# Mutating a minibinder against a DksA C4-type domain protein

## The target and its site

The target was a DksA C4-type domain-containing protein from Archangiaceae, possibly a single domain of it, and the binder was an 83-residue miniprotein.

Target sequence: MPCPLPSSAPLPVPTLAELLQALESVSPSEAERYRARVATLEETCAQAHAQLLQDEEALAAVAPGGLRFPYEEWILRSSAASGSRRAWRALAVDEAVLREALEFSLAMARHFAASPHAVCEACEGSGWGPRPPEGSGLERPLCGGCGGSGSTRRA

Starting binder: NLEELEEELLRIARRFRPFFGERNKRFFKEFIKMVRTVDLEDADEAFEKFIEELKKEEPNISRPLIEFYRLMFRYVIRRRRRQ

Here is the predicted structure of the unmutated complex.
């Protein structure tokens, strides 16, 4: 994770790259859906952080030129650094959102990969049994193969 | 935001079709409505009530399907709390 976040060191959490690698090992097709988004966000964060450092350095370099403090220059550079800081910090939200999507996709992929279930062949996933004869007054029964769920254990 | 979340859940439902057959589509639609509209303070209780109603109507519902709903619930509510 190249994007620095404000302050304190929380409990260890996986980086976006670590989550993407874990997803790759379970479901390469799902990982591919995220690869470009992770790379783009990491690059955007690096650029925003570099811009912030540049603007903060420029602000810190403001010094008196002759007899008076250059307030106009300080105001311009202060505004630029504030804007860059705000833009950089806003990316923490984007990172958290992408992290949550990766965590969700990984959990879903792991759950499906570990699941012993497949589409019920008797009802082809519908969950319904055979239709009763027209006019019989009988309700359509649940599928006897899956009990109505639409899925069965894989053999 | 919520539209994007709904689209993501629909994509997941289509990819994992074995768990979301024809009979389960009604419950999936009810689930989507609940997670979009519930007050966040009531979300856990509303989810448990949703699961209770689901089990009443589908006594043979598989544990994998219940877990899919739980994973989706946690994801959507976490995203809503961020907003």
């Amino acid at each position: 994770m190249p994007c620095p976040l404000p302050s304190s060191a929380p409990l260890p959490v996986p980086t976006l790259a670590e989550l993407l690698q874990a997803l790759e090992s379970v479901s390469p097709s799902e990982a591919e859906r995220y690869r470009a988004r992770v790379a783009t966000l990491e690059e955007t964060c690096a650029q925003a952080h570099a811009q912030l450092l540049q603007d903060e350095e420029a602000l810190a370099a403001v010094a008196p030129g002759g007899l008076r403090f250059p307030y106009e220059e300080w105001i311009l550079r202060s505004s630029a650094a504030s804007g860059s800081r705000r833009a950089w910090r806003a990316l923490a939200v984007d990172e958290a959102v992408l992290r949550e999507a990766l965590e969700f996709s990984l959990a879903m992929a792991r759950h499906f990969a570990a699941s012993p279930h497949a589409v019920c062949e008797a009802c082809e996933g519908s969950g319904w049994g055979p239709r009763p004869p027209e006019g019989s007054g009988l309700e359509r029964p649940l599928c006897g193969g899956c009990g109505g769920s639409g899925s069965t254990r894989r053999a | 935001n919520l539209e994007e979340l709904e689209e993501e859940l629909l994509r997941i439902a289509r990819r994992f079709r074995p768990f979301f057959g024809e009979r389960n589509k009604r419950f999936f639609k009810e689930f989507i409505k609940m997670v979009r509209t519930v007050d966040l303070e009531d979300a856990d209780e509303a989810f448990e009530k949703f699961i209770e109603e689901l089990k009443k109507e589908e006594p043979n519902i598989s544990r994998p399907l219940i877990e899919f709903y739980r994973l989706m619930f946690r994801y959507v509510i976490r995203r809503r709390r961020r907003q």

The site centred on a target helix bearing Glu100, Phe104, Met108, His111 and Phe112, flanked by Glu30 and Arg33 on another helix and His117 and Val119 on a strand. The binder approached it mainly through helices 1 and 4. All structures here were modelled, and every effect on binding is a prediction drawn from them, not a measurement.

## Arg11 to Gly, Phe16 to Leu and Arg82 to His

Compared with the starting design, the binder carrying these mutations showed a large predicted loss of affinity. Arg11 in helix 1 and Arg82 in helix 4 had formed salt bridges with target Glu30 and Glu100, while Phe16 in helix 1 lay against target Met108 and Phe112. The mutant could not be placed reliably, perhaps because it gave up both charge pairs and an aromatic ring.

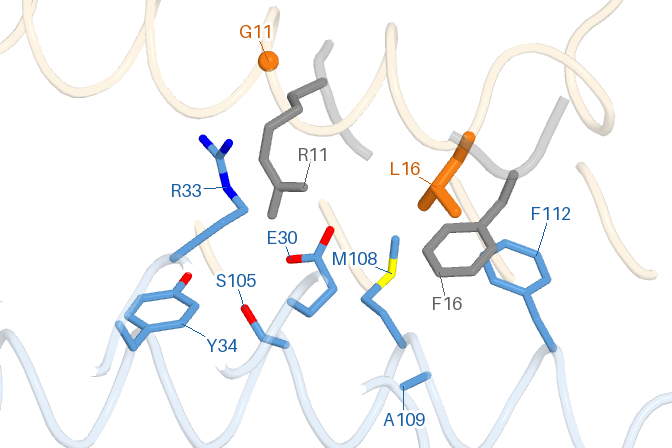
Arg11 to Gly and Phe16 to Leu near target Glu30, Arg33, Met108 and Phe112, with old side chains gray, new ones orange and target residues blue. Only one of the repeated predictions is pictured each time, with dashes for its possible hydrogen bonds; the discussion ignores those that don't recur across predictions.

## Phe16 to Ile and Leu71 to Phe

This mutant showed much poorer predicted binding than the starting design, which remained the best so far. Leu71 in helix 4 had nestled against target Ala107, Met108 and His111. No dependable pose emerged, but a ring may have crowded that space while Ile16 offered less surface than Phe.

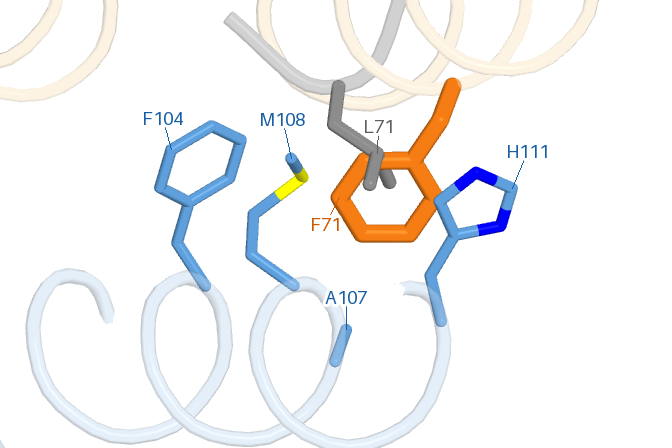
Leu71 to Phe beside target Phe104, Ala107, Met108 and His111.

## Glu22 to Asn and Glu67 to Asp

With these mutations, predicted affinity decreased relative to the best design so far. Glu22 in helix 2 had made no lasting contact, whereas Glu67 in helix 4 rested on target His111. The shorter Asp might not reach that ring, although the uncertain pose left the cause open.

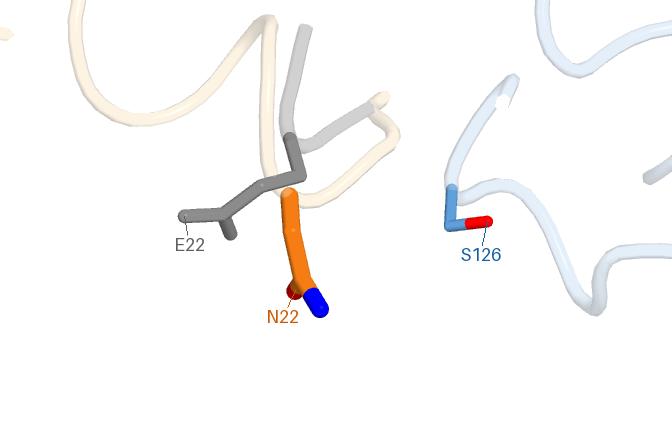
Glu22 to Asn near target Ser126.

## Arg11 to Lys, Phe68 to Leu and Leu71 to Met

This mutant was predicted to be a weaker binder, and its placement was unresolved. Phe68 in helix 4 had spanned target Met108, His111 and Phe112, which Leu would probably cover less fully. Lys11 kept the charge but lacked arginine's broad hydrogen-bonding group, and Met71 was more flexible than Leu.

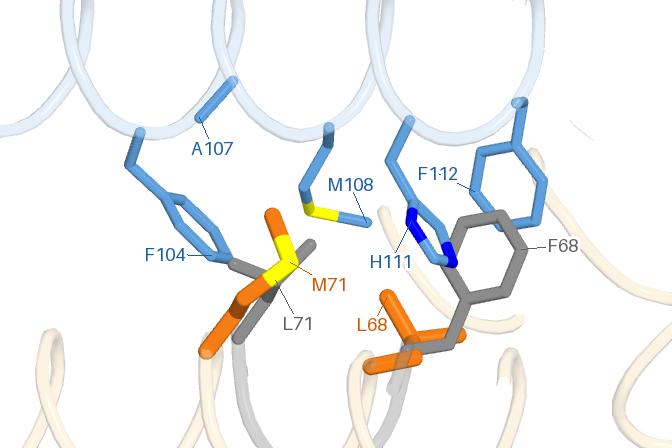
Leu71 to Met and Phe68 to Leu beside target Phe104, Met108, His111 and Phe112.

## Glu22 to Lys and Pro64 to Lys

The predicted effect of this pair on affinity was detrimental. Pro64 in helix 4 had touched target His117 and made a backbone hydrogen bond to target His111. A long, charged side chain may fit poorly there, but without a trustworthy pose the charge reversal at position 22 could not be excluded.

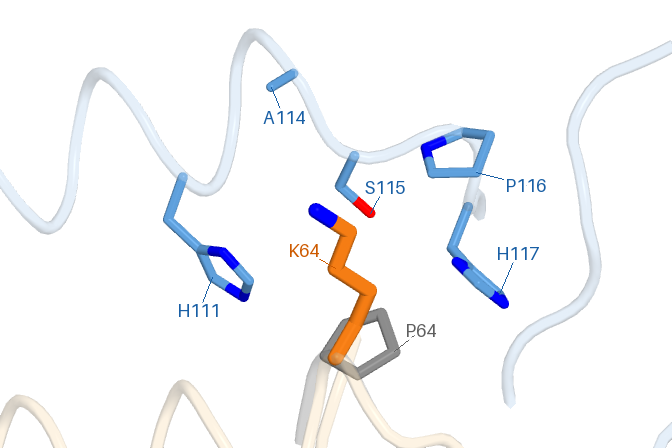
Pro64 to Lys near target His111, Ser115 and His117, with the mutant laid onto the earlier design's pose.

## Arg11 to His and Arg23 to Phe

Against the best design so far, this binder showed a computed loss of affinity and no well-defined pose. Arg23 in helix 2 had lain on target Gly127 and Trp128 and hydrogen-bonded to the backbone of target Gly148. Phe cannot donate that bond, and the mostly neutral His11 would be a poor partner for target Glu30.

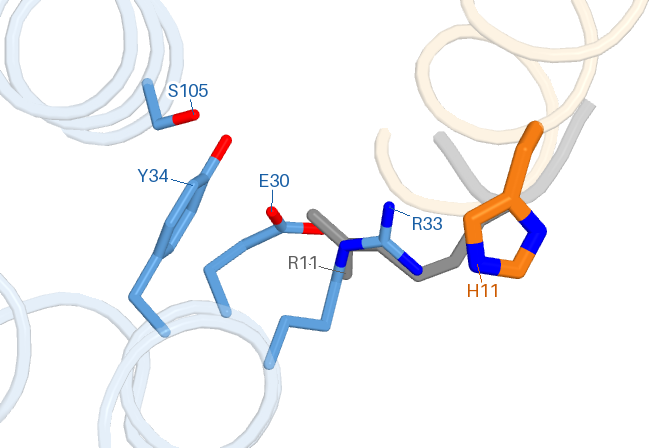
Arg11 to His near target Glu30, Arg33 and Tyr34.

## Arg11 to Val and Leu71 to Gln

This mutant showed far poorer modelled binding. Its position on the target was uncertain, but both mutations plausibly mismatched their surroundings: Val could not form the salt bridge to target Glu30, and Gln brought a polar amide to the nonpolar target Ala107 and Met108.

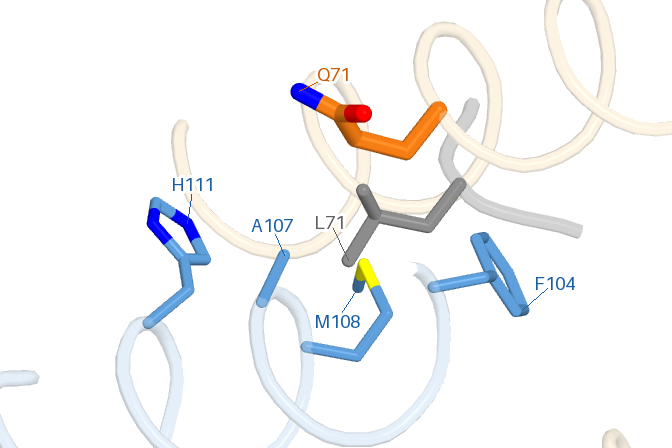
Leu71 to Gln beside target Phe104, Ala107, Met108 and His111.

## Ile12 to Met, Phe68 to Glu and Leu71 to Gly

With these mutations, expected affinity fell sharply, and no reliable complex was obtained. Ile12 in helix 1 had contacted target Phe104. Met preserved its nonpolar character, so the likelier causes were the charge at position 68 and the missing side chain at 71, both facing target Met108.

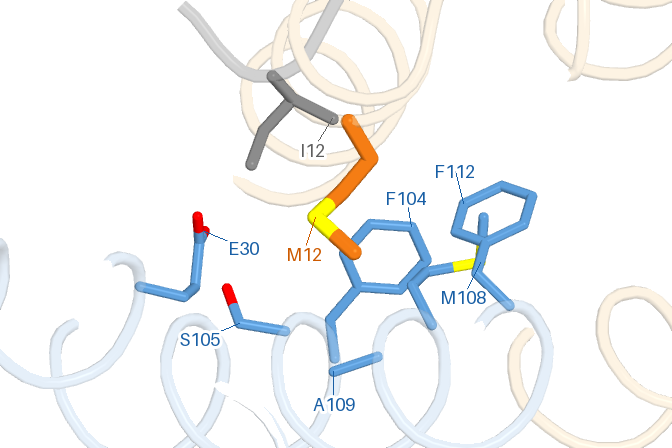
Ile12 to Met near target Phe104, Met108 and Phe112.

## Pro64 to Lys and Tyr75 to Phe

This mutant was predicted to be a much weaker binder. Tyr75 in helix 4 had covered target Glu100, Ala101 and Phe104, and Phe removed only its hydroxyl. Since Lys64 was also present and the pose was doubtful, the value of that hydroxyl remained unknown.

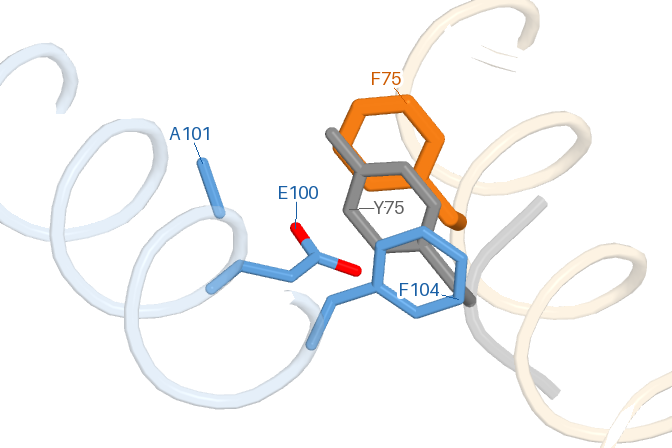
Tyr75 to Phe beside target Glu100, Ala101 and Phe104.

## Phe19 to Met, Pro64 to Leu and Tyr75 to Met

The computed effect of these mutations was strongly detrimental. Phe19, in the loop after helix 1, had leaned on target Phe112 and His117. The mutant found no convincing placement, possibly because flexible chains replaced two rings while position 64 grew bulkier.

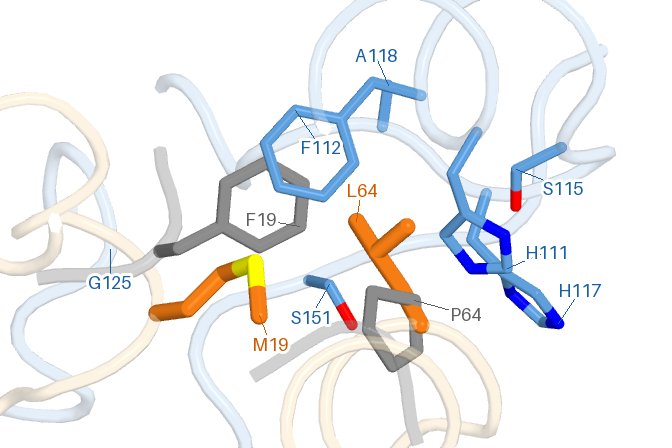
Pro64 to Leu and Phe19 to Met near target His111, Phe112 and His117.

## Arg11 to Tyr, Phe16 to Val and Pro18 to Gly

Relative to the best design so far, this binder showed a predicted loss of affinity. Tyr11 lay against target Glu30 and Arg33, but a hydrogen bond replaced the salt bridge to Glu30. Val16 lost target Met108 and only grazed Phe112. In the loop, Pro18 had sat on target Val119, which Gly merely brushed. Thinner packing and the lost charge pair probably contributed.

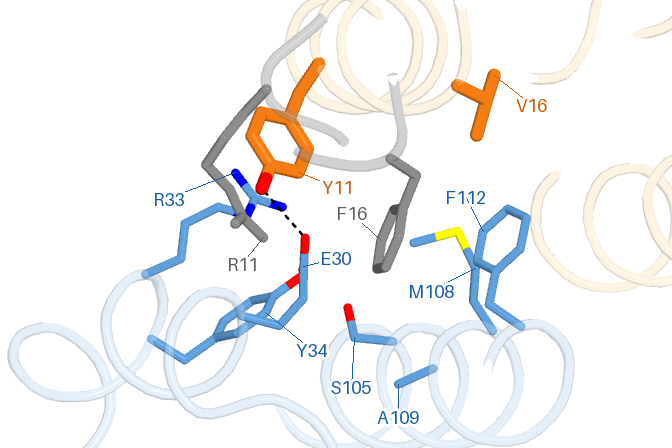
Arg11 to Tyr and Phe16 to Val near target Glu30, Arg33, Met108 and Phe112.

## Arg11 to Lys and Tyr75 to Arg

This mutant showed poorer predicted binding and could not be positioned with confidence. Arg75 might in principle pair with target Glu100, but it sacrificed the ring that had covered target Ala101 and Phe104. Its effect could not be separated from that of Lys11.

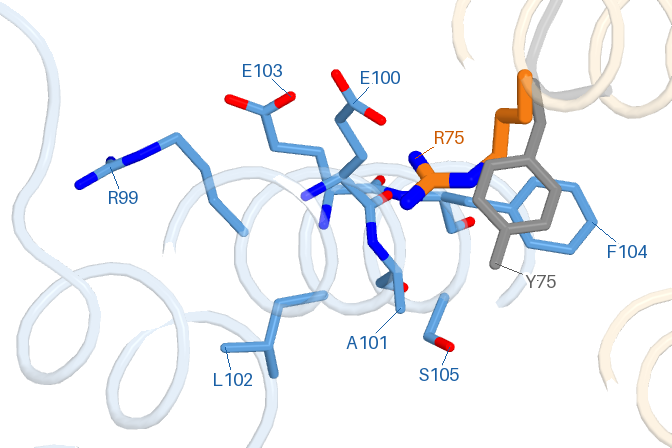
Tyr75 to Arg near target Glu100, Ala101 and Phe104, with the mutant laid onto the earlier design's pose.

## Phe19 to Leu, Gly21 to Leu and Tyr75 to Ile

With these mutations, modelled affinity decreased greatly, leaving the starting design still the best so far. Gly21 had no persistent target contact, but may have allowed a loop conformation that Leu disfavors. The loss of rings at positions 19 and 75 was another possible cause, which the unsettled pose could not confirm.

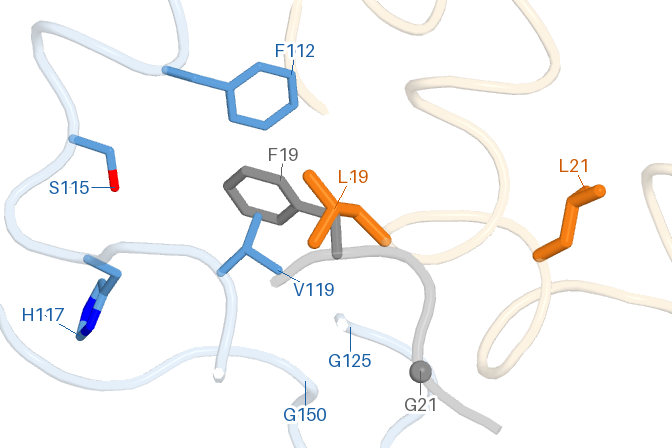
Phe19 to Leu and Gly21 to Leu near target Phe112, His117 and Val119.

## Pro18 to Leu and Asn60 to Arg

This mutant was predicted to be a stronger binder and became the best design so far. Leu18 left target Val119 and just reached Met108. In another loop, Arg60 lay against target Gly148, replacing Asn's contact and hydrogen bond with Gly147. Elsewhere, binder Ile12 gained target Met108 and binder Phe16 gained target Ala109, while binder Phe19 lost target Phe112. The benefit may therefore have come from helix 1 settling differently, though neither mutation was tested alone.

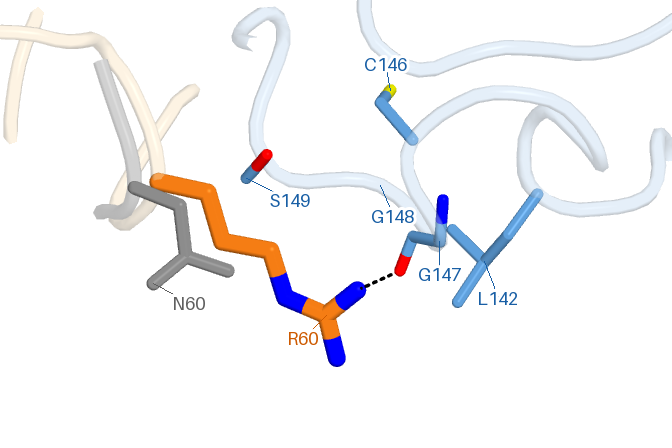
Asn60 to Arg near target Cys146, Gly147 and Gly148.

## Ser62 to Pro and Leu71 to Ile

The expected effect of this pair, added to Leu18 and Arg60, was beneficial, and both mutations were carried forward. Ile71 retained target Ala107, Met108 and His111 and added Phe104, suggesting that its branched shape suited this surface. Ser62 had skimmed target Ser149 and Ser151, whereas Pro made no sustained contact but may have stiffened the loop before helix 4. Either could have produced the gain.

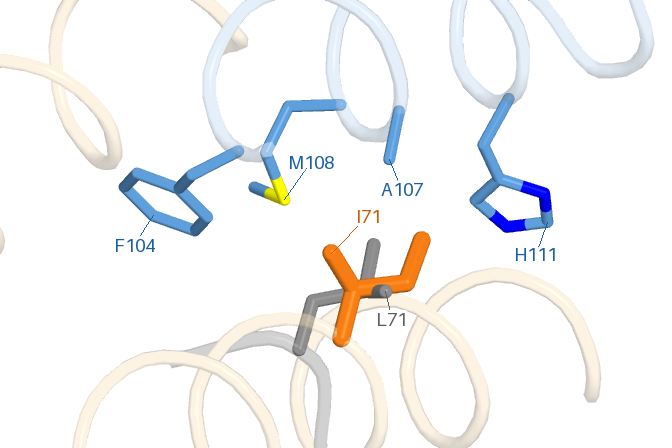
Leu71 to Ile beside target Phe104, Ala107, Met108 and His111.

## Phe16 to Tyr, Pro64 to Ser and Arg78 to Lys

Compared with the best design so far, the binder carrying these mutations showed a predicted gain in affinity, and all were kept. Tyr16 held target Met108, Ala109 and Phe112 but lost a contact with Glu30. Ser64 preserved the backbone hydrogen bond to target His111 and gave up a contact with Ser115. Lys78 in helix 4 still touched target Glu100 but lost the salt bridges to Glu100 and Glu103, while binder Arg82 gained target Ala96. These changes, mostly losses, did not readily explain the improvement.

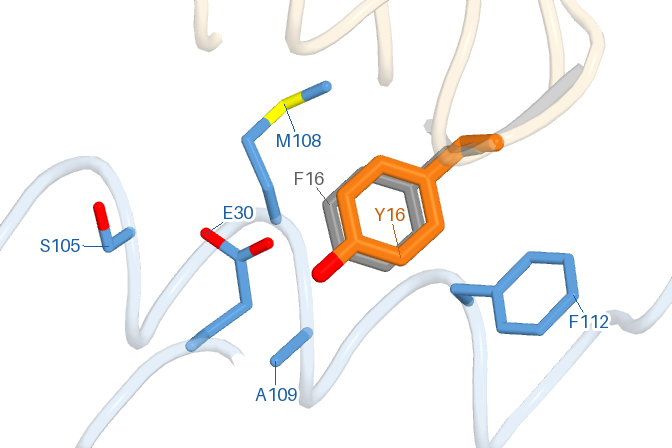
Phe16 to Tyr near target Glu30, Met108, Ala109 and Phe112.

## The final design

The last mutant was the best overall, with a confidently modelled interface and far better predicted binding than the start. It carried Tyr16, Leu18, Arg60, Pro62, Ser64, Ile71 and Lys78.

Final binder: NLEELEEELLRIARRYRLFFGERNKRFFKEFIKMVRTVDLEDADEAFEKFIEELKKEEPRIPRSLIEFYRIMFRYVIKRRRRQ

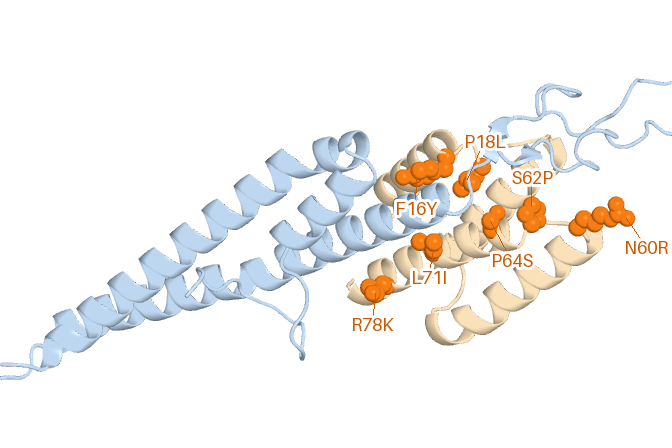
The final complex, with the target pale blue, the binder pale orange and side chains that differ from the start as orange spheres.

## What the target wants from a binder

The predictions favored broad nonpolar coverage of target Phe104, Met108, His111 and Phe112. The binder supplied it through aliphatic side chains at positions 9, 12, 71 and 72 and aromatic rings at 16, 68 and 75, with Phe20 reaching target Val119. Arginines at the edges completed the interface, Arg11 and Arg15 pairing with target Glu30 and Arg82 with target Glu100. Position 64 appeared to suit a compact residue whose backbone could hydrogen-bond to target His111.

The models argued against replacing Arg11, Phe68 or Tyr75, removing the ring at 16, or placing Lys or Leu at 64. At 71 they favored Ile or Leu over Phe, Met, Gln or Gly. Because every mutant combined mutations, these preferences remain inferences from the combinations tried.